Target, the bacterial bacillithiol system protein YtxJ: MVDITSVEQAEALISGAKERPLIVFKHSTRCPVSGRAAGEVEAFSRTPEAAGVTLARVLVVEDRPVSLWLAERLQTPHASPQALLVADGKVVWTASHFGVTADAMASALRGLAGKG

Starting design, a 93-residue minibinder: NSEKEMKRAIRRWARRRYEEEFEEEEDEIGRRLFEEILEEYMRQDLAEKYRRFARKYRGMGASERELFMGWQQSVYDKIMEEVDRRKEELLAQ

Predicted starting complex, target first:
């Protein structure tokens, strides 16, 4: 899993999502709900669907400018925890709070593969 | 009664999150906006907003306590989004 700590790194990952899907996980180390979501992301990383995705994390407190930039760049209101699936440089799926589950991420990727 | 308890809980959560994320002297404008928007939010029907949030997520494995904590975080995120928006407007003047 890639830790995003700069805007330049985030832009490079989004540009790369034209070839390989990207999941961005917005995580707070200060929030128990986000801790639960982090466990779901780890579980997702062990699924077959994870082999075809770049999985990245931004720490919303420590790297707040990057986190806010991502919300603007991807036109997706900030939430924590939040997972965003980026394909072809565009957000095609999001989940927030208790919606961030391994099953939801895997299902979103399967839906993407079916299109194409 | 229940509404007063919700307001106290949200204020405590939001202020704690804000203090953990920002130093006191770091952004005076942002701190002022945060307090203003927090109080604007307190004037809404909080019980209804919580019920809508809980209805969306109940049954996904979260305890009732976790649902309430998740809602408190959701409120803080919304407040901070509005803080950032208004700060940008003020700096553009």
């Amino acid at each position: 899993m890639v830790d995003i700590t700069s805007v330049e790194q985030a832009e490079a990952l989004i540009s790369g999502a034209k070839e390989r899907p990207l999941i961005v996980f917005k995580h707070s180390t200060r929030c128990p709900v986000s801790g639960r979501a982090a466990g779901e992301v780890e579980a997702f990383s062990r699924t077959p669907e994870a082999a075809g995705v770049t999985l990245a994390r931004v720490l919303v407190v420590e790297d707040r400018p990057v986190s806010l930039w991502l919300a603007e760049r991807l036109q997706t209101p900030h939430a924590s925890p939040q997972a965003l699936l980026v394909a072809d440089g565009k957000v095609v799926w999001t989940a927030s709070h208790f919606g961030v589950t391994a099953d939801a991420m895997a299902s979103a990727l399967r839906g993407l593969a079916g299109k194409g | 009664n229940s509404e007063k308890e919700m307001k106290r809980a949200i204020r405590r959560w939001a202020r704690r999150r804000y203090e953990e994320e920002f130093e006191e002297e770091e952004d005076e404008i942002g701190r002022r906006l945060f307090e203003e928007i927090l109080e604007e939010y307190m004037r809404q029907d909080l019980a209804e907003k919580y019920r809508r949030f809980a209805r969306k997520y109940r049954g996904m494995g979260a305890s009732e306590r976790e649902l309430f904590m998740g809602w408190q975080q959701s409120v803080y995120d919304k407040i901070m989004e509005e803080v950032d928006r208004r700060k940008e407007e003020l700096l553009a003047q």

The site is made mostly of target loops, around Arg30 and Cys31, from Pro77 to Ser80, and at His97 and Phe98, with helical Pro32, Val33, Arg36 and Arg64 alongside. The binder meets it through helices 1, 3 and 4 and nearby loops. All structures here are computed, and each binding change is a model's prediction for the interface, never a measurement.

Each candidate is built on and compared with the template, the best design so far. Residues belong to the binder unless marked as the target's.

## Candidate 1

Q: What do Gln73→Tyr, Ser74→Asn and Asp77→Trp do together in helix 4?

A: They are predicted to be damaging. In the template, Gln73 rests against target Cys31, Ser74 grazes target His97, and Asp77 lies against target His78 while hydrogen-bonding to the target's Ser80 backbone. Large rings may crowd this polar stretch, but the candidate has no reliable placement to confirm it.

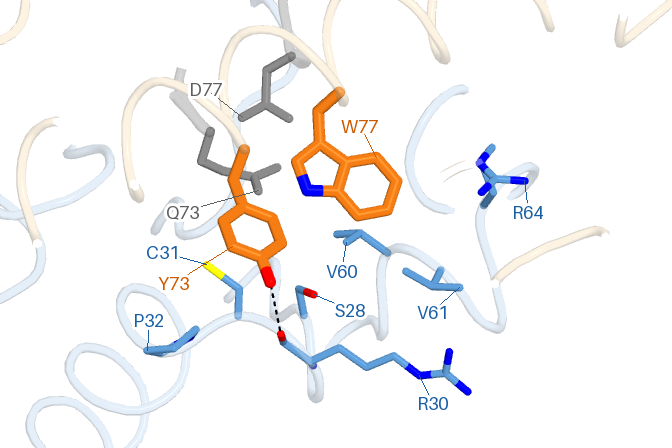
Asp77→Trp and Gln73→Tyr with target Arg30, Cys31, Pro32 and Arg64; close-ups show old side chains in gray, new ones in orange and target residues in blue. These views use one predicted model apiece and draw its polar contacts as dashes; the text goes by what most predictions agree on, which may be fewer bonds.

## Candidate 2

Q: How does Asp77→Trp fare alongside Glu21→Ile in helix 1 and Met69→Ile in helix 4?

A: The set is predicted to be severely damaging, and its position on the target is uncertain. Isoleucine cannot form Glu21's salt bridge to target Arg64, and it is shorter and more branched than Met69, which touches target Pro32. Tryptophan also removes the carboxylate at 77. Any of these could contribute.

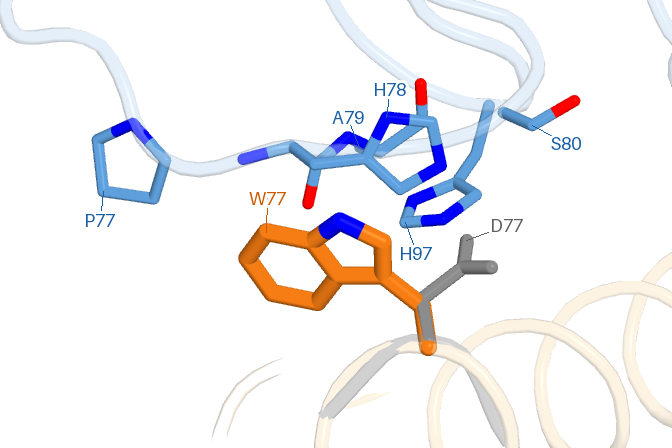
Asp77→Trp, overlaid on the template's pose, beside target Pro77 to Ser80 and His97.

## Candidate 3

Q: What follows from Glu21→Arg, with Leu67→Phe and Met69→Ser in helix 4?

A: A damaging effect is predicted, with no dependable pose. Glu21 meets target Val61 and Arg64, so arginine would put like charges together. Leu67's fit against target Phe98 and Met69's against target Pro32 may change too, leaving the cause open.

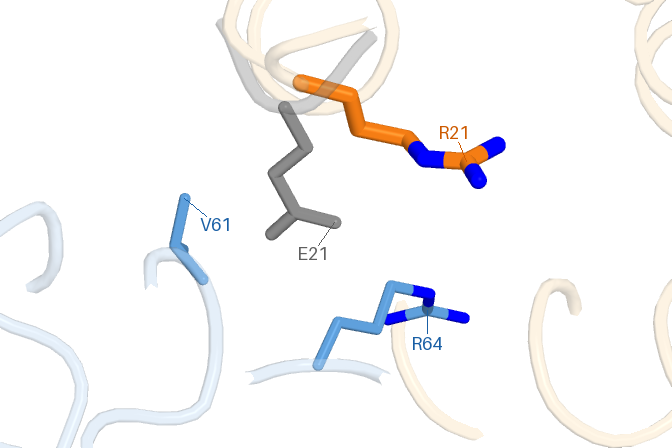
Glu21→Arg, overlaid on the template's pose, near target Val61 and Arg64.

## Candidate 4

Q: What about Glu21→Lys, plus Gly70→Asn and Asp77→Asn in helix 4?

A: This combination is predicted to be very damaging. Lysine reverses the charge facing target Arg64, and Asn77 neutralizes the one by target His78. Gly70 only skims target Val33 and Phe98, but may leave little room for a side chain. Without a trustworthy pose, these remain guesses.

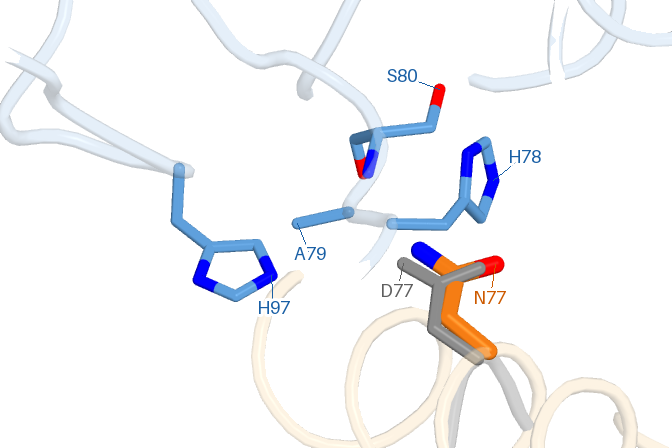
Asp77→Asn, overlaid on the template's pose, with target His78 to Ser80 and His97.

## Candidate 5

Q: What does Ala62→Leu do in the loop before helix 4?

A: It is predicted to be highly advantageous, and the candidate becomes the template. Alanine touches target Phe98, whereas leucine reaches target Arg36 as well. Its longer hydrocarbon probably fills space between the aromatic ring and the arginine's nonpolar stem.

Elsewhere, Asp77 gains a hydrogen bond to target His97, and Glu81 meets target Pro77. Glu20 loses its backbone hydrogen bond to target Arg30, and Glu21 leaves target Val61 and Arg64, so that salt bridge appears dispensable here.

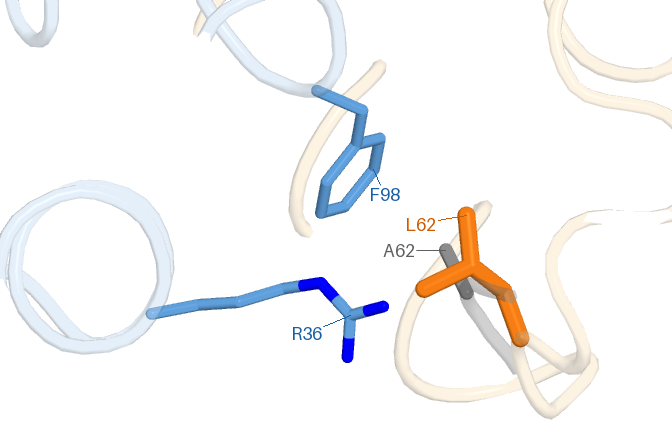
Ala62→Leu with target Arg36 and Phe98.

## Candidate 6

Q: And Leu62→Tyr, in the same loop?

A: The prediction is heavily damaging. Tyrosine still lies against target Arg36 and Phe98 and adds a hydrogen bond to the latter's backbone, while Met69 gains target Val33. These contacts do not explain the loss. Perhaps the spot suits a medium aliphatic group better than either a small methyl or a rigid ring.

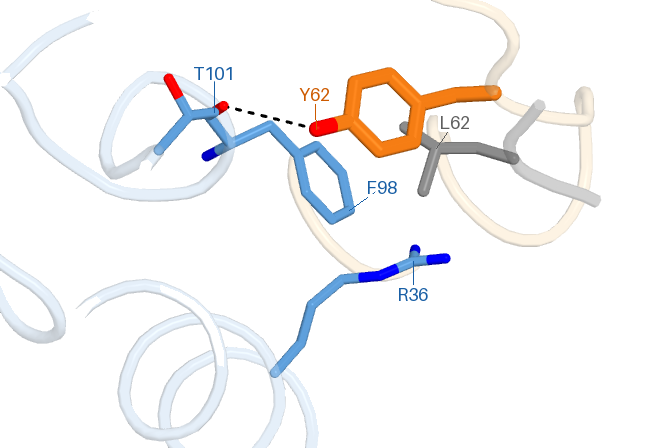
Leu62→Tyr among target Arg36, Phe98 and Thr101.

## Candidate 7

Q: How do Phe22→Arg in a loop, Tyr57→Glu in helix 3 and Gln73→Tyr in helix 4 fare?

A: Together they are predicted to be strongly damaging, with no settled placement. Charges replace the rings that lean on target Arg64 and Phe98, from positions 22 and 57 respectively. Gln73, which touches target Cys31 and now hydrogen-bonds to the target's Ser80 backbone, loses its amide. The effects cannot be separated.

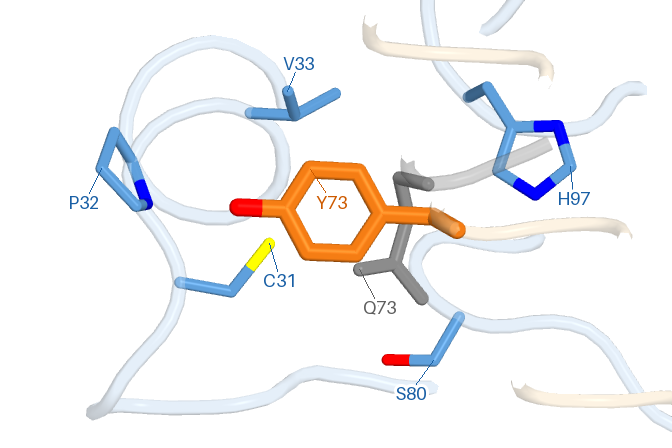
Gln73→Tyr near target Cys31 to Val33, Ser80 and His97.

## Candidate 8

Q: What comes of Arg16→Glu and Glu19→Gly in helix 1, with Glu81→Gln in helix 4?

A: The trio is predicted to be advantageous, and all three enter the template. Gln81 keeps glutamate's contact with target Pro77 and adds a hydrogen bond to the target's His78 backbone, plausibly because an amide can donate one where a carboxylate cannot. Glu20 also settles against target Arg30. Positions 16 and 19 make no lasting contact before or after, but may share the credit.

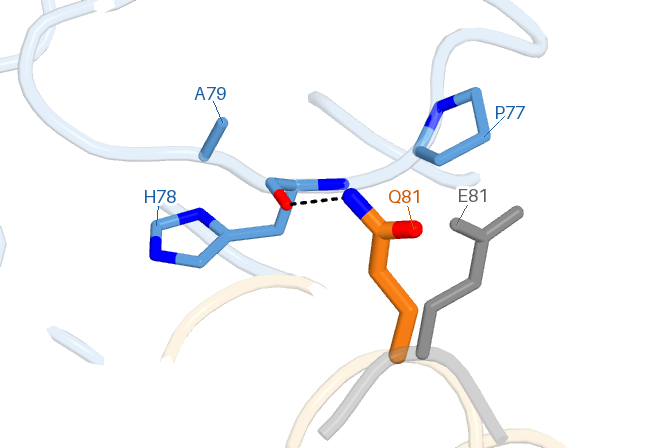
Glu81→Gln beside target Pro77, His78 and Ala79.

## Candidate 9

Q: What is the effect of Met6→Val and Arg17→Glu in helix 1, with Arg52→Glu in helix 3?

A: It is predicted to be damaging. None of these positions touches the target consistently, before or after. Yet Gln73 loses its hydrogen bond to the target's Ser80 backbone and Glu21 comes against target Arg64, suggesting an indirect change in how the binder sits.

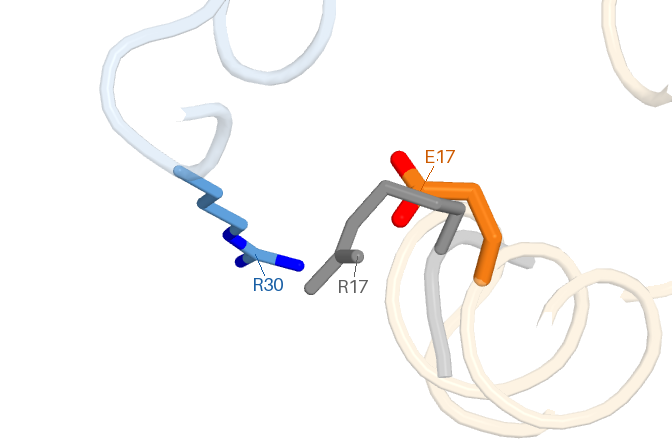
Arg17→Glu with target Arg30.

## Candidate 10

Q: What does Arg17→Glu do alone?

A: It is likewise predicted to be damaging. Glutamate just brushes target Arg30, and the same changes recur at Gln73 and Glu21, so this substitution could account for candidate 9. An opposite charge near a target arginine is no guarantee of a predicted gain. Arg17 may help hold the binder's own shape.

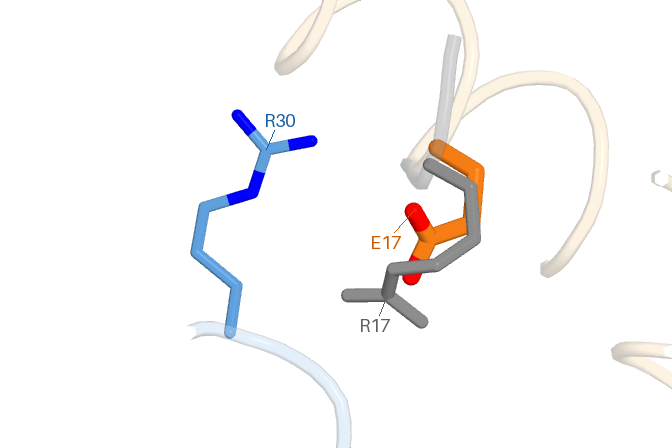
The single substitution Arg17→Glu near target Arg30.

## Candidate 11

Q: What if Arg17→Glu is joined by Glu66→Met and Asp77→Ala in helix 4?

A: The result is predicted to be sharply damaging, and the pose is unresolved. Methionine cannot keep Glu66's salt bridge to target Arg36. Asp77 sits against target Ala79 and hydrogen-bonds to target His97 and the Ser80 backbone, bonds that alanine's methyl cannot make. No single substitution can be blamed.

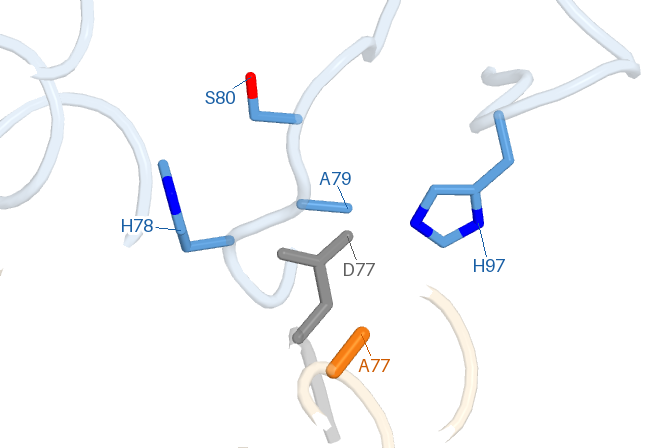
Asp77→Ala with target His78 to Ser80 and His97.

## Candidate 12

Q: And Arg17→Glu and Asp77→Ala with the loop substitution Arg58→Glu?

A: This too is predicted to be very damaging, again without a reliable pose. Arg58 has no regular target partner, and Glu66 is intact. Since Arg17→Glu alone costs less, the shared loss of Asp77's polar group is a reasonable suspect, though it is not isolated.

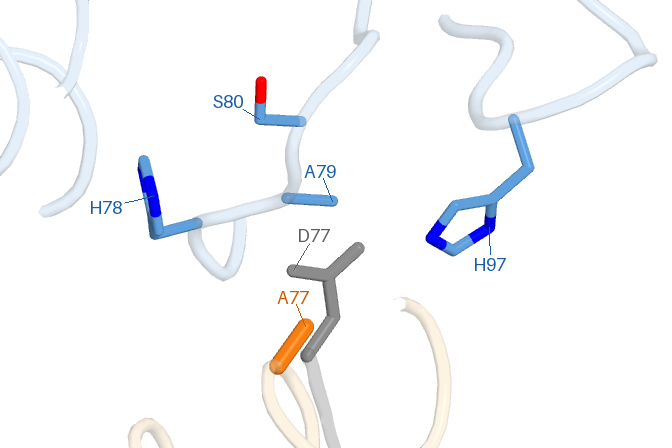
Asp77→Ala facing target His78, Ala79, Ser80 and His97.

## Candidate 13

Q: How do Glu20→Ile in helix 1, Asp77→Asn and Gln81→Glu play out?

A: They are predicted to be severely damaging. Ile20 keeps target Arg30 and adds Val61. Asn77 retains target Ala79 and the bond to the Ser80 backbone, but loses the bond to target His97. Glu81 stays on target Pro77 without bonding to the His78 backbone. The lost hydrogen bonds may outweigh the added packing.

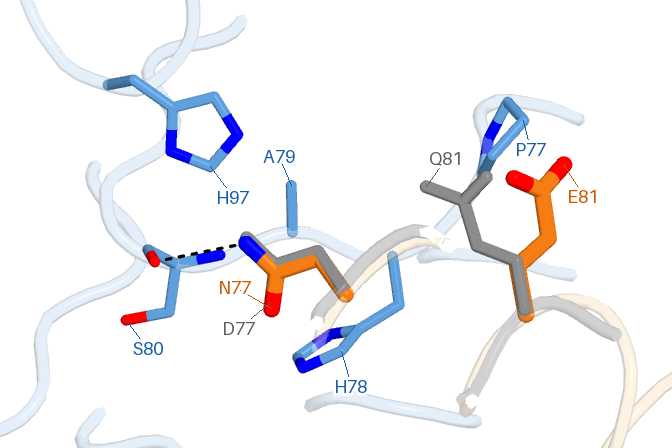
Asp77→Asn and Gln81→Glu along target Pro77 to Ser80 and His97.

## Candidate 14

Q: What happens with Tyr57→Ser, Met60→Ser in the following loop, and Asp84→Trp in helix 4?

A: A strongly damaging change is predicted, and the binder shifts. Ser57 still touches target Phe98, but position 60 moves from that ring to target Arg36. Asp84 only grazes target Arg64 and Leu68, whereas Trp84 lies on target Ala71, Glu72, Gln75 and Pro77.

Glu20, Phe22 and Gln73 lose their respective links to target Arg30, Arg64 and Ser80, although Phe53, Lys56 and Leu62 find new partners. Less bulk around target Phe98 and a large ring elsewhere may together unseat the binder.

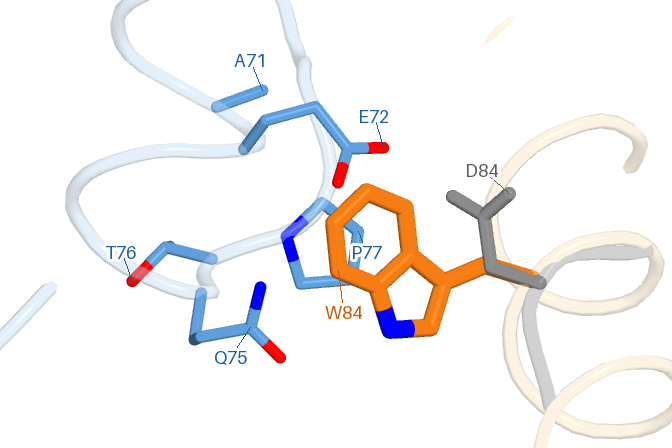
Asp84→Trp by target Ala71, Glu72 and Gln75 to Pro77, with the old binder overlaid on the new pose.

## Candidate 15

Q: What does Met69→Ser do by itself?

A: It is predicted to be tolerated, with essentially no change, and the template stays. Methionine covers target Pro32 and Val33, while serine hardly reaches Val33. That packing apparently contributes little in this template.

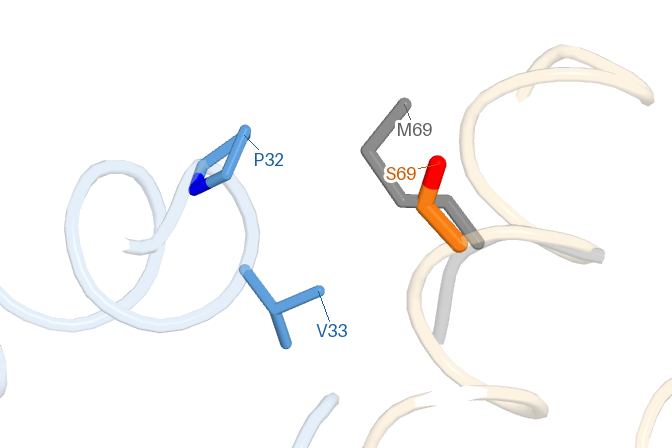
Met69→Ser next to target Pro32 and Val33.

## Candidate 16

Q: How does Asp77→Phe fare alone?

A: The substitution is predicted to be highly damaging. The ring lies along target His78, Ala79 and Ser80, but cannot hydrogen-bond to target His97 or the Ser80 backbone. Glu20 also leaves target Arg30. Nonpolar bulk seems a poor replacement for a polar group here.

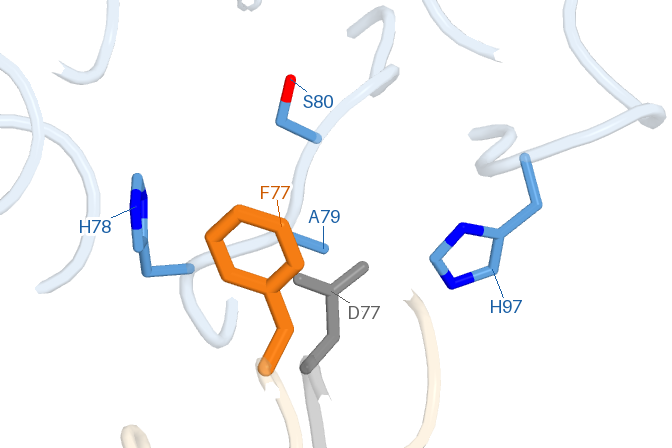
Asp77→Phe against target His78 to Ser80 and His97.

## Candidate 17

Q: How does Asp77→Ser fare alone?

A: This one is predicted to be tolerated, about level with the template, which keeps Asp77. Serine gives up the bond to the target's Ser80 backbone but preserves the Ala79 contact and His97 hydrogen bond. Glu20 gains a backbone bond to target Arg30, and Gln73 touches target Val33. Set beside Asn77 and Phe77, this suggests that bonding to target His97 matters more than carrying a charge.

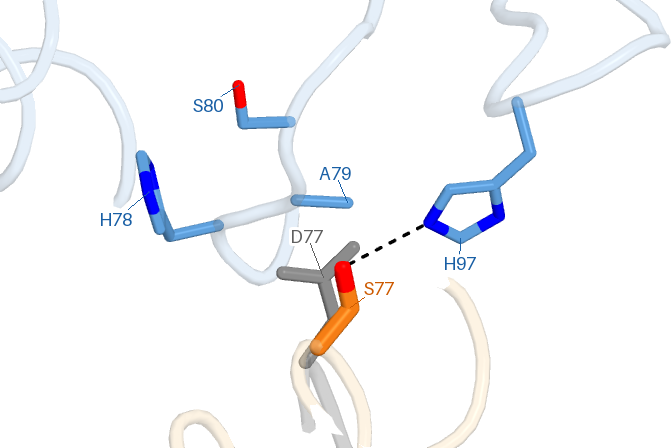
Asp77→Ser with target His78 to Ser80 and His97.

## Candidate 18

Q: What does Glu66→Tyr do in helix 4?

A: It is predicted to be heavily damaging, and the binder adopts a different pose. The salt bridge to target Arg36 disappears. Tyr66 instead meets target Ala71, Glu72 and Gln75 to Pro77, hydrogen-bonding to the Gln75 and Thr76 backbone. The ring may fit the original site poorly, and its new contacts evidently do not compensate.

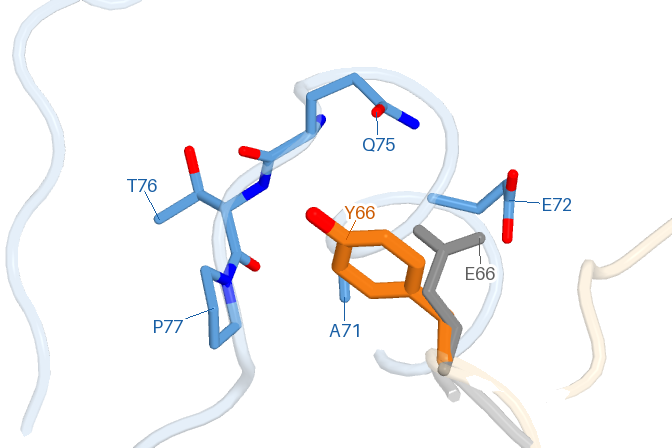
Glu66→Tyr by target Ala71, Glu72 and Gln75 to Pro77, with the old binder overlaid on the new pose.

## Candidate 19

Q: What about Glu66→Met with Arg15→Lys in helix 1 and Lys49→Leu in helix 3?

A: The group is predicted to be advantageous, and all three are carried forward. Met66 trades the salt bridge to target Arg36 for packing against target Val33 and Phe98. A flexible nonpolar chain may settle there as tyrosine does not, which hints that candidate 11 suffers from its other substitutions. Positions 15 and 49 have no stable target contact before or after, but their contribution cannot be excluded.

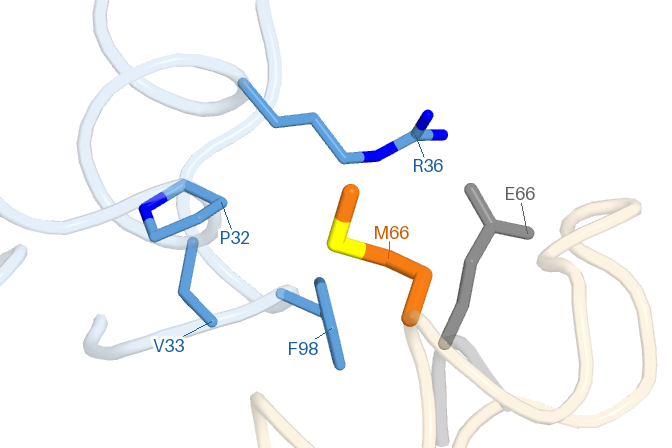
Glu66→Met among target Pro32, Val33, Arg36 and Phe98.

## The resulting design

The best design overall is candidate 19: NSEKEMKRAIRRWAKERYGEEFEEEEDEIGRRLFEEILEEYMRQDLAELYRRFARKYRGMGLSERMLFMGWQQSVYDKIMQEVDRRKEELLAQ

It carries Arg15→Lys, Arg16→Glu, Glu19→Gly, Lys49→Leu, Ala62→Leu, Glu66→Met and Glu81→Gln. Its modelled interface is confident and is predicted to be far better than the starting one.

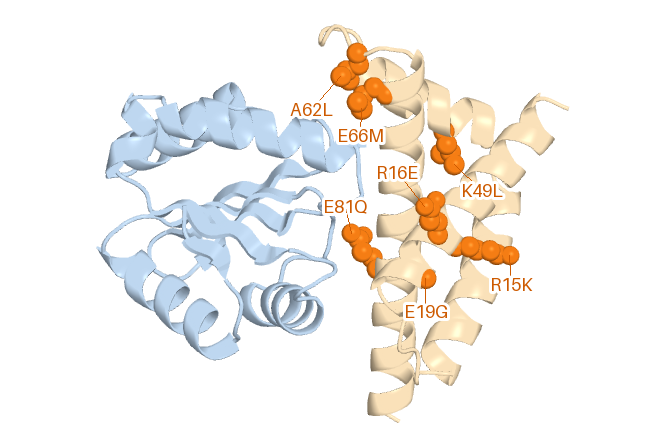
The whole complex, with the target in pale blue, the binder in pale orange and side chains that differ from the start as orange spheres.

## What this target wants

The predictions favor a nonpolar cluster around target Phe98, supplied by Phe53, Tyr57, Met60, Leu62 and Met66. Leucine at 62 has the clearest support, while methionine at 66 is favored only as part of a group.

Along target Pro77 to Ser80 and His97, they favor polar side chains. Position 77 suits a small group that hydrogen-bonds to the histidine, either aspartate or serine. Gln73 and Gln81 bond to the target's backbone, though neither is tested alone. Trp13, Glu20 and Phe22 complete the interface at target Cys31, Arg30 and Arg64 respectively, Ser74 touches target His97, and position 69 can be small.

The predictions disfavor tyrosine at 62 or 66, phenylalanine at 77 and glutamate at 17. They also argue against adding contacts at the expense of the pose or the hydrogen bonds along the target's loops.